# Swaps in a minibinder against a LysR substrate binding domain

The target was the LysR substrate binding domain-containing protein from Methylobacterium sp. UNC378MF.

Target sequence: MSAWILVVRLRSRLLARLRRVVVASPGYLAQNGRPAAPADLKDHSCVVRTSGPEEDLWPLTEAGGVIRVPVAGRFRCNDAAAANAAVLQGAGIGLAPLWQVRAELDQGLLELLLPAHEPPPIPVHALWPGHAPTPARTRAFVDLLRSRLAGERI

Starting minibinder: MKERVRVKAKSKNGKREVDLEIEREKDEKTGKVKYKFDYRVYDKDGNEIKDDQVELYKFLMREALKLAAELGMFDIELAKDIAKLFVNLILNQ

Modelled complex:
Amino acid sequence: MSAWILVVRLRSRLLARLRRVVVASPGYLAQNGRPAAPADLKDHSCVVRTSGPEEDLWPLTEAGGVIRVPVAGRFRCNDAAAANAAVLQGAGIGLAPLWQVRAELDQGLLELLLPAHEPPPIPVHALWPGHAPTPARTRAFVDLLRSRLAGERI
Amino acid sequence: MKERVRVKAKSKNGKREVDLEIEREKDEKTGKVKYKFDYRVYDKDGNEIKDDQVELYKFLMREALKLAAELGMFDIELAKDIAKLFVNLILNQ
């Protein structure tokens, strides 16, 4: 490891493990059917979020681990709201952060697909410089935030 | 009375600029506390970034401020610490 790791000592605290879910509108599914397995996604239009390394290779879970499933579709964007709007309007199947679409799932505007195949959750951490003390009140608050987020559907 | 945290900062590589404001207002007659939160991130060309990563930090900061208000812990010093935690995360992307 490089010397910079020794100079910058970061302290971390896990805040949450974020889920991502495969979703589509009821209208899309009525016209195109439901995928029964990750491999069926090749037969569907998928909305591709271009903001990260998982663009068109979705990291879905099967027995024995994570598989990277190739997906395709004409809607590709990096804007979170635009991607979710496209899925809502029936442009295709999306892989979306749960916290972004849970209201639409609860309202029946989106349906959950492939629930046994969700990607591994994404850990999210709070980071502090280790060279300066963090006030005890702030550390206590971060612990309360962690507990709050653990009770949320995220 | 209004209290405010304002941060306008650029990443060292120039790829991101954050504009954050947290405002706390206490009504002196009722004791009620209100807050406002505005968090925007821009790329090197001045376009607002609204990708999943930026939206996540925005969401987490909003949840943090909401919790602080619910617990009666929302004061200007905690707001500064919350801002520090999340602004540094997004600028180091």
């Amino acid at each position: 490891m490089s010397a910079w790791i020794l100079v910058v000592r970061l302290r971390s605290r896990l805040l949450a493990r974020l889920r991502r879910v495969v979703v589509a509108s009821p209208g899309y599914l009525a016209q195109n059917g439901r995928p029964a397995a990750p491999a069926d996604l090749k037969d569907h239009s998928c909305v591709v979020r271009t903001s990260g390394p998982e663009e068109d290779l979705w990291p879905l879970t099967e027995a024995g681990g994570v598989i990277r499933v190739p997906v395709a579709g004409r809607f590709r964007c990096n804007d979170a709201a635009a991607a979710n709007a496209a899925v809502l309007q029936g442009a295709g199947i999306g892989l979306a952060p749960l916290w972004q679409v849970r209201a639409e799932l609860d309202q029946g505007l989106l349906e959950l697909l492939l629930p046994a195949h969700e990607p591994p959750p994404i850990p999210v951490h709070a980071l502090w410089p280790g060279h300066a003390p963090t006030p005890a009140r702030t550390r206590a608050f971060v612990d309360l935030l962690r507990s709050r987020l653990a009770g949320e559907r995220i | 009375m209004k209290e405010r945290v304002r941060v306008k900062a650029k990443s060292k590589n120039g790829k991101r600029e954050v504009d954050l404001e947290i405002e706390r207002e206490k009504d002196e007659k009722t004791g009620k506390v209100k807050y406002k939160f505005d968090y925007r991130v821009y790329d090197k060309d001045g376009n607002e970034i609204k990708d999943d990563q930026v939206e996540l930090y925005k969401f987490l900061m909003r949840e943090a401020l909401k919790l602080a208000a619910e617990l009666g812990m929302f004061d200007i010093e905690l707001a500064k610490d919350i801002a520090k935690l999340f602004v540094n995360l997004i600028l180091n992307q």

All structures and outcomes here are computed predictions, and none was checked by experiment.

## Step 1: D52N and F59V

In the binder's first helix, Asp52 formed a salt bridge with target Arg49 and a hydrogen bond to Gln100, while Phe59 lay against target Trp99 and Ile154. Together, the swaps were predicted to weaken binding greatly.

Asn52 hydrogen-bonded to both former partners and touched Pro97, but could not form a salt bridge. The smaller Val59 reached only Trp99. Lost charge pairing and lost hydrophobic contact could each have contributed. The starting design remained the parent sequence.

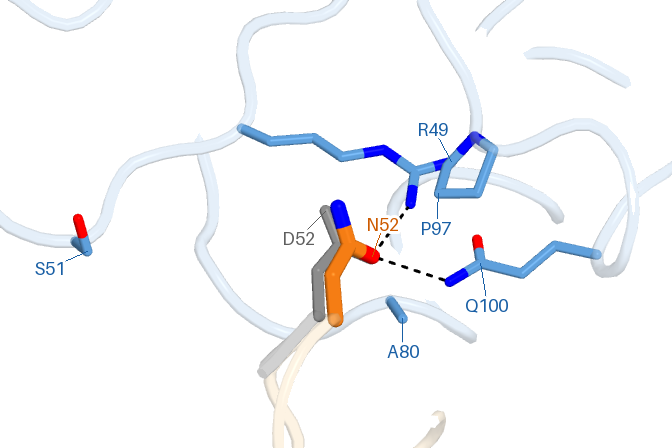
D52N near target Arg49, Pro97 and Gln100, with the old side chain gray, the new one orange and target residues blue. These views use one predicted model apiece and draw its polar contacts as dashes; the text goes by what most predictions agree on, which may be fewer bonds.

## Step 2: K50L and L60I

Binder Lys50, in a loop, made a backbone-to-backbone hydrogen bond with target Ala80, and Leu60 in the first helix rested on target Leu149. As I read the predictions, this pair was a loss for binding.

Leu50 kept the backbone bond and added contact with Asp79, whereas Ile60 only grazed Leu149 and nearby hydrophobic residues. I suspected that isoleucine's branch near the backbone loosened the fit, though neither swap was tested alone. Both were dropped.

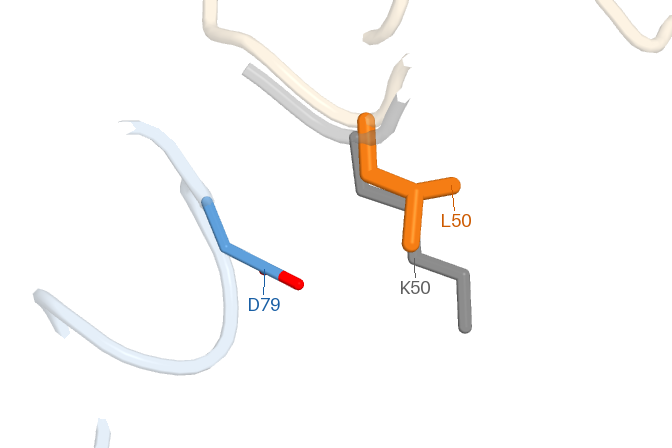
K50L beside target Asp79.

## Step 3: N13D

Asn13 sat in a binder loop with no lasting target contact. My guess from the model was that N13D left binding about unchanged.

Asp13 found no partner either, so the added charge was probably too distant to matter. The parent sequence kept Asn13.

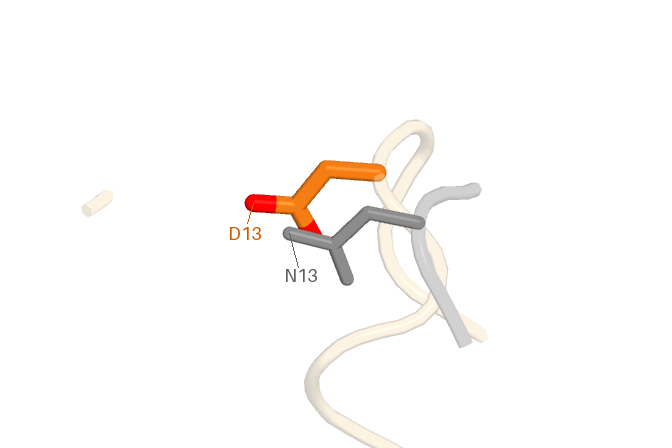
N13D, with no target residue near enough to be drawn.

## Step 4: L85I

Leu85, in the binder's second helix, leaned on target Trp128. Scoring L85I suggested better binding to the target.

Ile85 held Trp128 and also reached Ala126 on the same target strand. Leucine and isoleucine are equal in size and similarly hydrophobic, so the benefit probably came from shape. L85I entered the parent sequence.

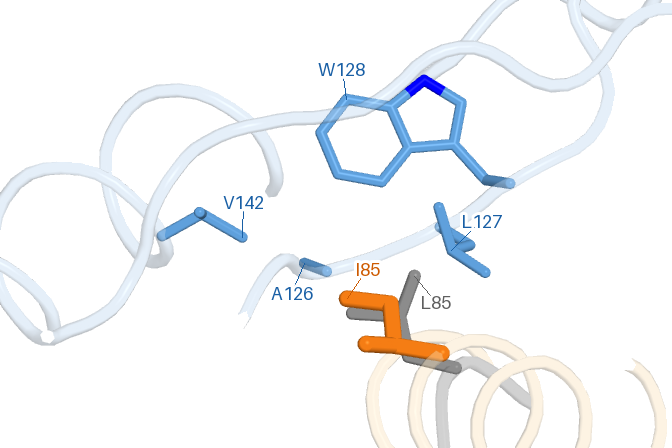
L85I among target Ala126, Leu127, Trp128 and Val142.

## Step 5: A64E

Binder Ala64, in the first helix, nestled against target Phe141 and Leu145. With A64E, the binder was expected to bind much less strongly.

Glu64 retained only Leu145, and the whole binder shifted. Its Leu56 and Leu60 came away from target Val124 and Leu149, and new contacts with target Leu144 and His131 evidently did not compensate. A longer, charged side chain probably could not fit this tight hydrophobic site. Ala64 stayed.

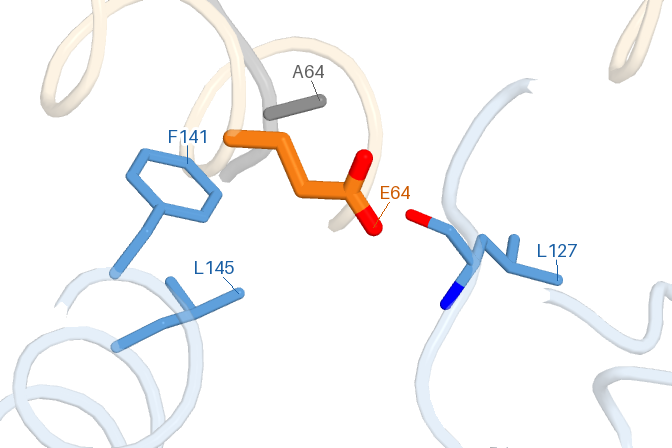
A64E near target Leu127, Phe141 and Leu145, with the old binder laid onto the new pose.

## Step 6: N88F

Asn88, in the binder's second helix, only brushed target Leu127, Trp128 and Pro129. N88F left predicted binding essentially unchanged.

The new ring settled against target Leu10 and Leu127, while binder Leu89 lost touch with target Ala126. One contact may simply have been traded for another. The swap was not kept.

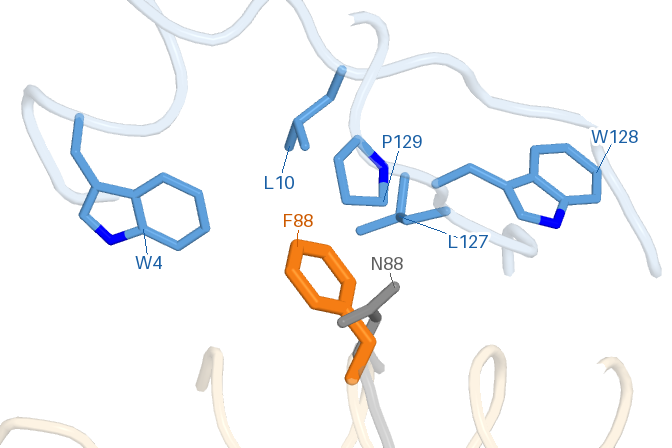
N88F near target Leu10, Leu127, Trp128 and Pro129.

## Step 7: L56F and D81L

Binder Leu56, in the first helix, lay among target Leu18, Trp99 and Val124. Asp81, in the second, touched and hydrogen-bonded to target Thr138. I saw the pair as a loss for modelled binding.

Phe56 kept the same neighbours, but Leu81 could only rest against Thr138, having no polar group to bond with it. Binder Ile85 and Leu89 also left target Ala126. The missing hydrogen bond or crowding by the ring might have been responsible. Neither swap was retained.

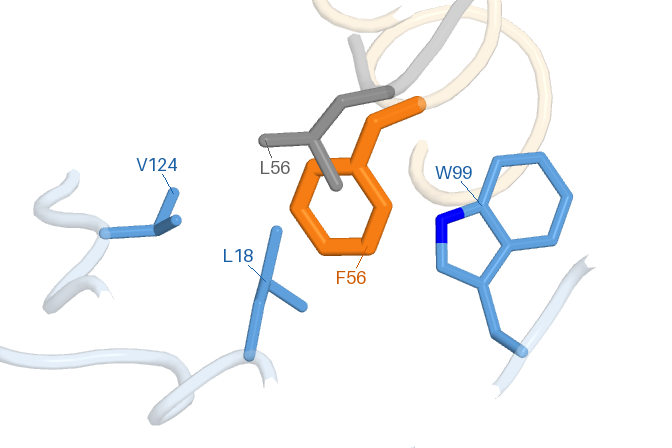
L56F among target Leu18, Trp99 and Val124.

## Step 8: F59L and M73E

Binder Phe59 covered target Trp99 and Ile154, and Met73, in the loop between the helices, touched target Phe141. My guess, going by the calculation, was that these swaps weakened binding.

Leu59 missed Ile154, as valine had, and Glu73 made no stable contact. Binder Phe74 met Phe141 instead and Asp81 paired with target Arg137, but Leu56 lost Trp99. Both swaps plausibly reduced the cover over hydrophobic target surface. The parent sequence stood.

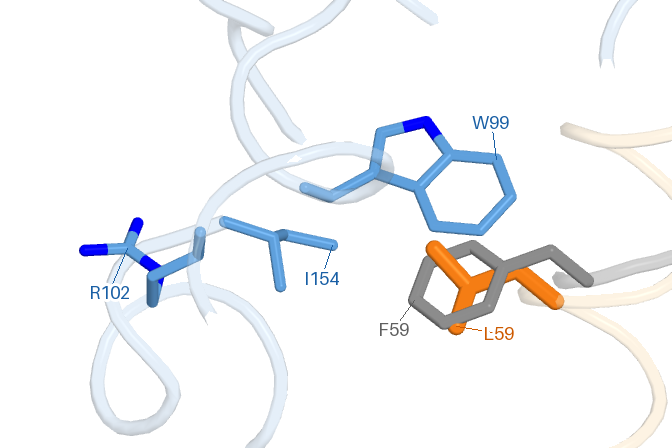
F59L near target Trp99, Arg102 and Ile154.

## Step 9: D52F and D81Y

Binder Asp52 paired with target Arg49, hydrogen-bonded to Gln100 and touched Pro97, while binder Asp81 bonded to target Thr138. Scoring the two aromatic replacements suggested far poorer binding.

The model could not place this binder reliably, so no new contacts could be read. Putting bulky rings where small acids had made polar bonds was a plausible cause, but their separate effects were unknown. Both aspartates stayed.

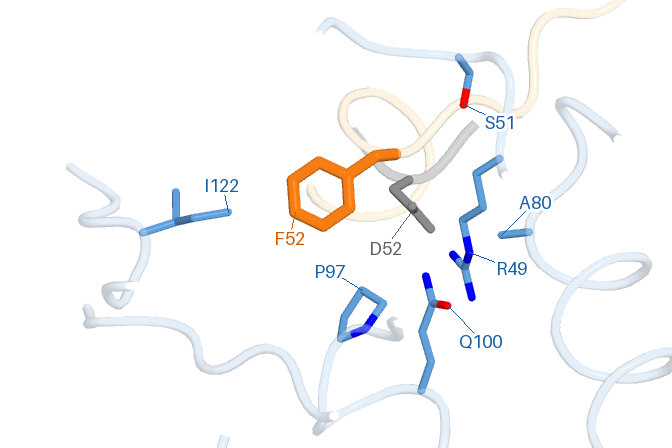
D52F near target Arg49, Pro97 and Gln100.

## Step 10: K50Y and L89Q

Binder Lys50 held target Ala80 through the backbone, and Leu89 in the second helix lay on target Ala126 and Leu127. With both swaps, the binder was predicted to bind about as strongly as before.

Tyr50 preserved the backbone bond, as leucine had. Gln89 gave up Leu127 but kept Ala126 and hydrogen-bonded to the backbone of His125, perhaps an even exchange. The pair was not carried forward.

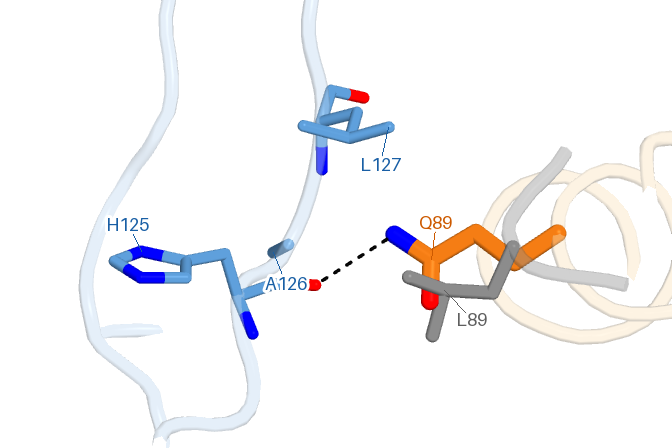
L89Q beside target His125, Ala126 and Leu127.

## Step 11: E63K and L89M

Binder Glu63, in the first helix, touched target Leu149 and sat near the similarly charged Glu152. Binder Leu89 contacted target Ala126 and Leu127. These swaps strengthened predicted binding.

Lys63 kept Leu149 and formed a salt bridge with Glu152, while the flexible Met89 extended its contacts to His125. Relief of charge repulsion and broader contact along the strand were both plausible reasons, and this step could not separate them. Both swaps joined L85I in the parent sequence.

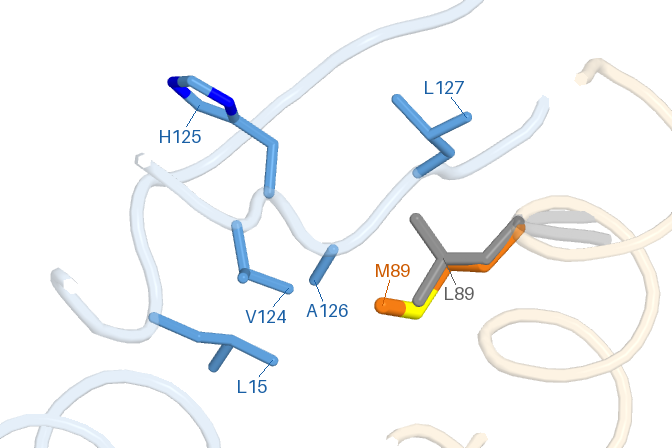
L89M near target Val124, His125, Ala126 and Leu127.

## Step 12: E55S and L67I

In the binder's first helix, Glu55 touched target Ala80 and Trp99, and Leu67 sat among target Phe141, Leu144, Leu145 and Arg148. To my eye, the computed result was a loss for binding.

The short Ser55 no longer reached Ala80. Ile67 kept its neighbours, but binder Lys63, Ala64 and Met73 lost hydrophobic contacts, and Lys63 came near the positive target Arg102. Either swap could have unsettled the helix against the target. Both were discarded.

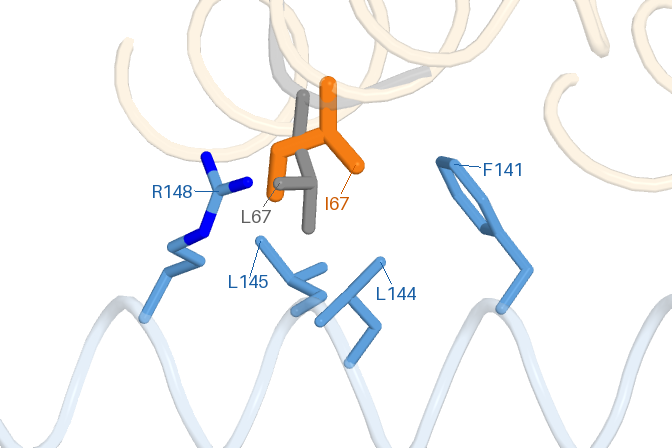
L67I among target Phe141, Leu144, Leu145 and Arg148.

## Step 13: K63R and E70M

Binder Lys63 touched target Leu149 and paired with Glu152, while Glu70, late in the first helix, formed a salt bridge with target Arg148. My guess from the prediction was that binding stayed much the same.

Arg63 kept lysine's partners but approached the like charge of Arg102. Met70 replaced its salt bridge with simple contact against Arg148, which binder Leu67 no longer touched. That bridge seemed dispensable, unless the swaps offset each other. The parent sequence was unchanged.

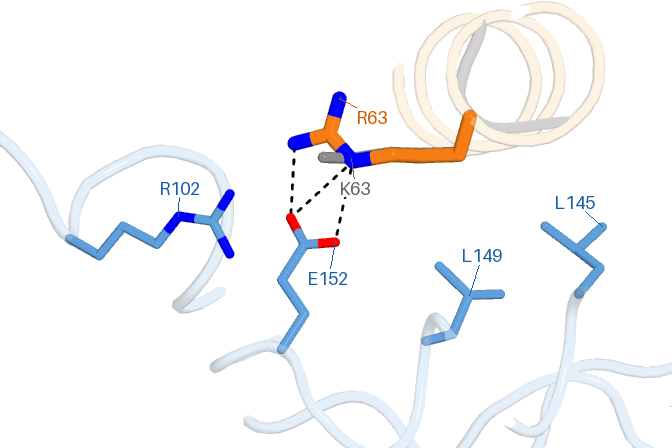
K63R near target Arg102, Leu149 and Glu152.

## Step 14: Y57F and L67F

Binder Tyr57, in the first helix, only skimmed target Val124, whereas Leu67 contacted target Phe141, Leu144, Leu145 and Arg148. Scoring this pair suggested poorer binding.

Phe57 remained marginal. Phe67 lost Leu144, and binder Ala64 separated from target Leu145, as it had in the Ile67 design. This hinted that leucine's shape suited the site best, although both replacements came with another swap. Neither change was kept.

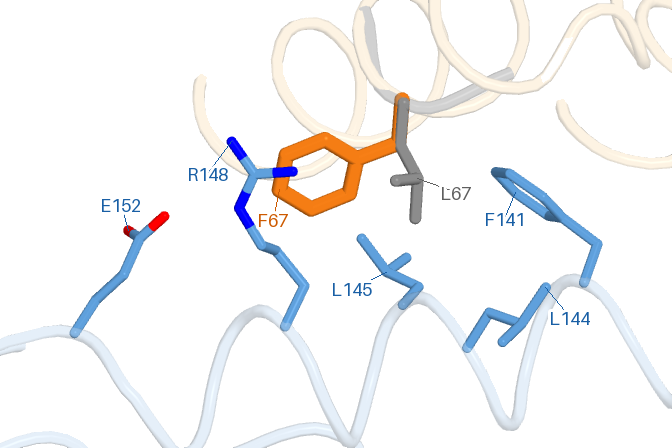
L67F near target Phe141, Leu144, Leu145 and Arg148.

## Step 15: L56I

Binder Leu56 contacted target Leu18, Trp99 and Val124. Carrying L56I, the binder was expected to hold the target about as strongly.

Ile56 let go of Val124, but binder Tyr57 and Leu60 took up that contact, which probably kept the patch covered. The parent sequence retained leucine.

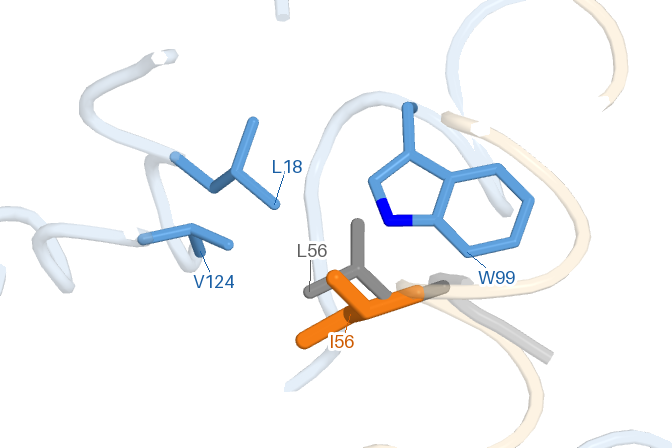
L56I near target Leu18, Trp99 and Val124.

## Step 16: L78Q

Leu78, in the binder's second helix, lay against target Thr138 and Phe141. L78Q weakened binding in the model.

Gln78 left both and only grazed Arg137. Binder Asp75 lost its salt bridge with Arg137, and Asp81 its hydrogen bond to Thr138, although Phe74 gained contact with Arg137 and Phe141. Leucine probably both covered Phe141 and steadied the surrounding polar bonds. It stayed.

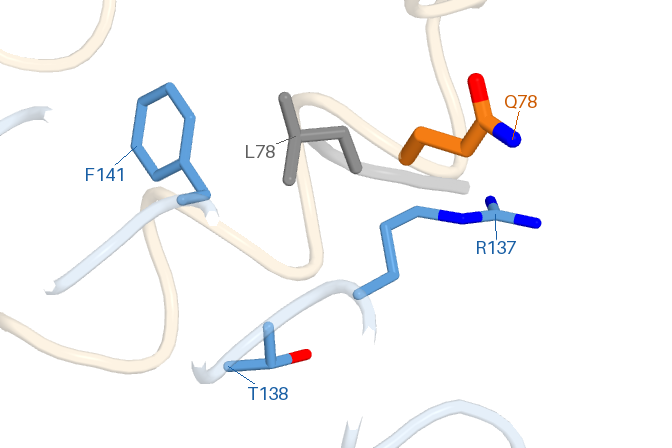
L78Q near target Arg137, Thr138 and Phe141.

## Step 17: E77D

Binder Glu77, in the second helix, made only glancing contact with target Arg137. The way I saw it, E77D was a non-event for predicted binding.

The shorter Asp77 had no persistent target contact, but there had apparently been little to lose. The swap was set aside.

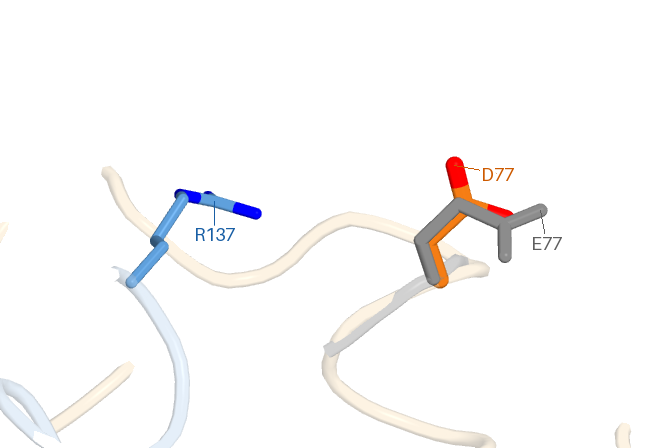
E77D near target Arg137.

## Step 18: K63I

Binder Lys63 rested on target Leu149 and formed a salt bridge with Glu152. My guess, based on the model, was that K63I left binding about where it was.

Ile63 touched both residues without any charge pairing. Since lysine, arginine and isoleucine fared similarly, any benefit at this position may have come from removing the original negative charge more than from adding a positive one. Lys63 was retained.

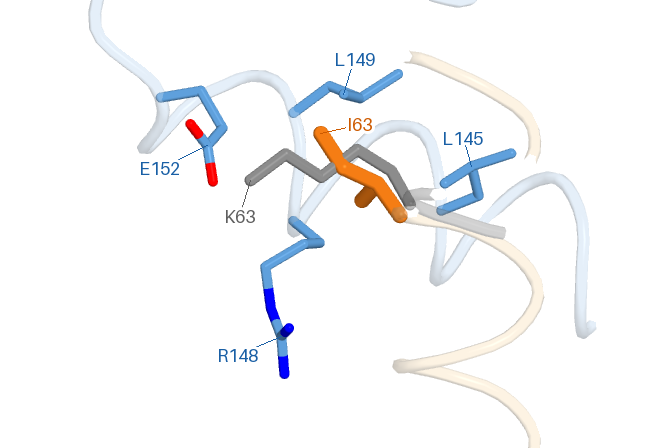
K63I near target Leu145, Arg148, Leu149 and Glu152.

## The final design: L85I, E63K and L89M

The best design carried L85I, E63K and L89M. It was predicted to bind far better than the start, with a confidently modelled interface.

Final sequence: MKERVRVKAKSKNGKREVDLEIEREKDEKTGKVKYKFDYRVYDKDGNEIKDDQVELYKFLMRKALKLAAELGMFDIELAKDIAKIFVNMILNQ

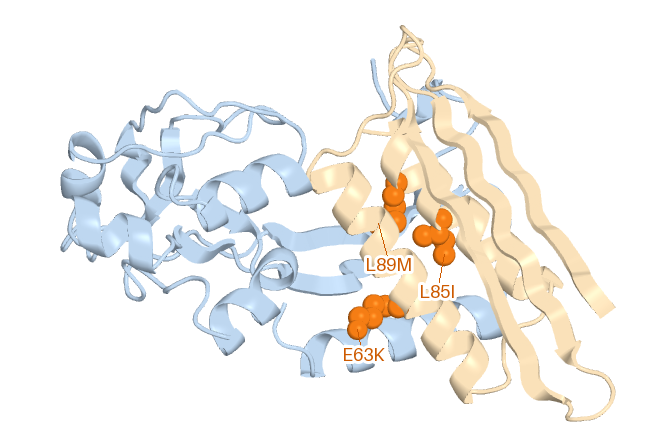
The final complex, with the target pale blue, the binder pale orange and side chains that differ from the start as orange spheres.

## What this target wanted

The predictions favored close hydrophobic cover of the target helix bearing Phe141 and Leu145. Binder Ala64, Leu67, Ala68, Met73, Leu78 and Ile82 supplied it, with Leu60 on nearby Leu149. Glutamate at 64 and glutamine at 78 each lowered predicted binding on their own. Paired swaps pointed, less firmly, to keeping leucine at 60 and 67 and methionine at 73.

Around target Trp99, the models favored leucine or isoleucine at binder position 56 and, tentatively, the long reach of Phe59. Along the target strand from His125 to Trp128, they favored isoleucine at 85, while methionine at 89 helped only as far as its pairing with E63K could show.

The favored polar contacts were binder Asp52 with target Arg49 and Gln100, and binder Asp81 with target Thr138. Every design replacing either fared worse, though always with a second swap. Position 63 appeared to prefer a non-acidic side chain beside target Glu152, and position 50 kept its backbone bond with each side chain tried. Overall, the predictions favored refining the shape of existing hydrophobic contacts, and avoiding polar groups against Phe141 or bulky rings in place of the hydrogen-bonding aspartates.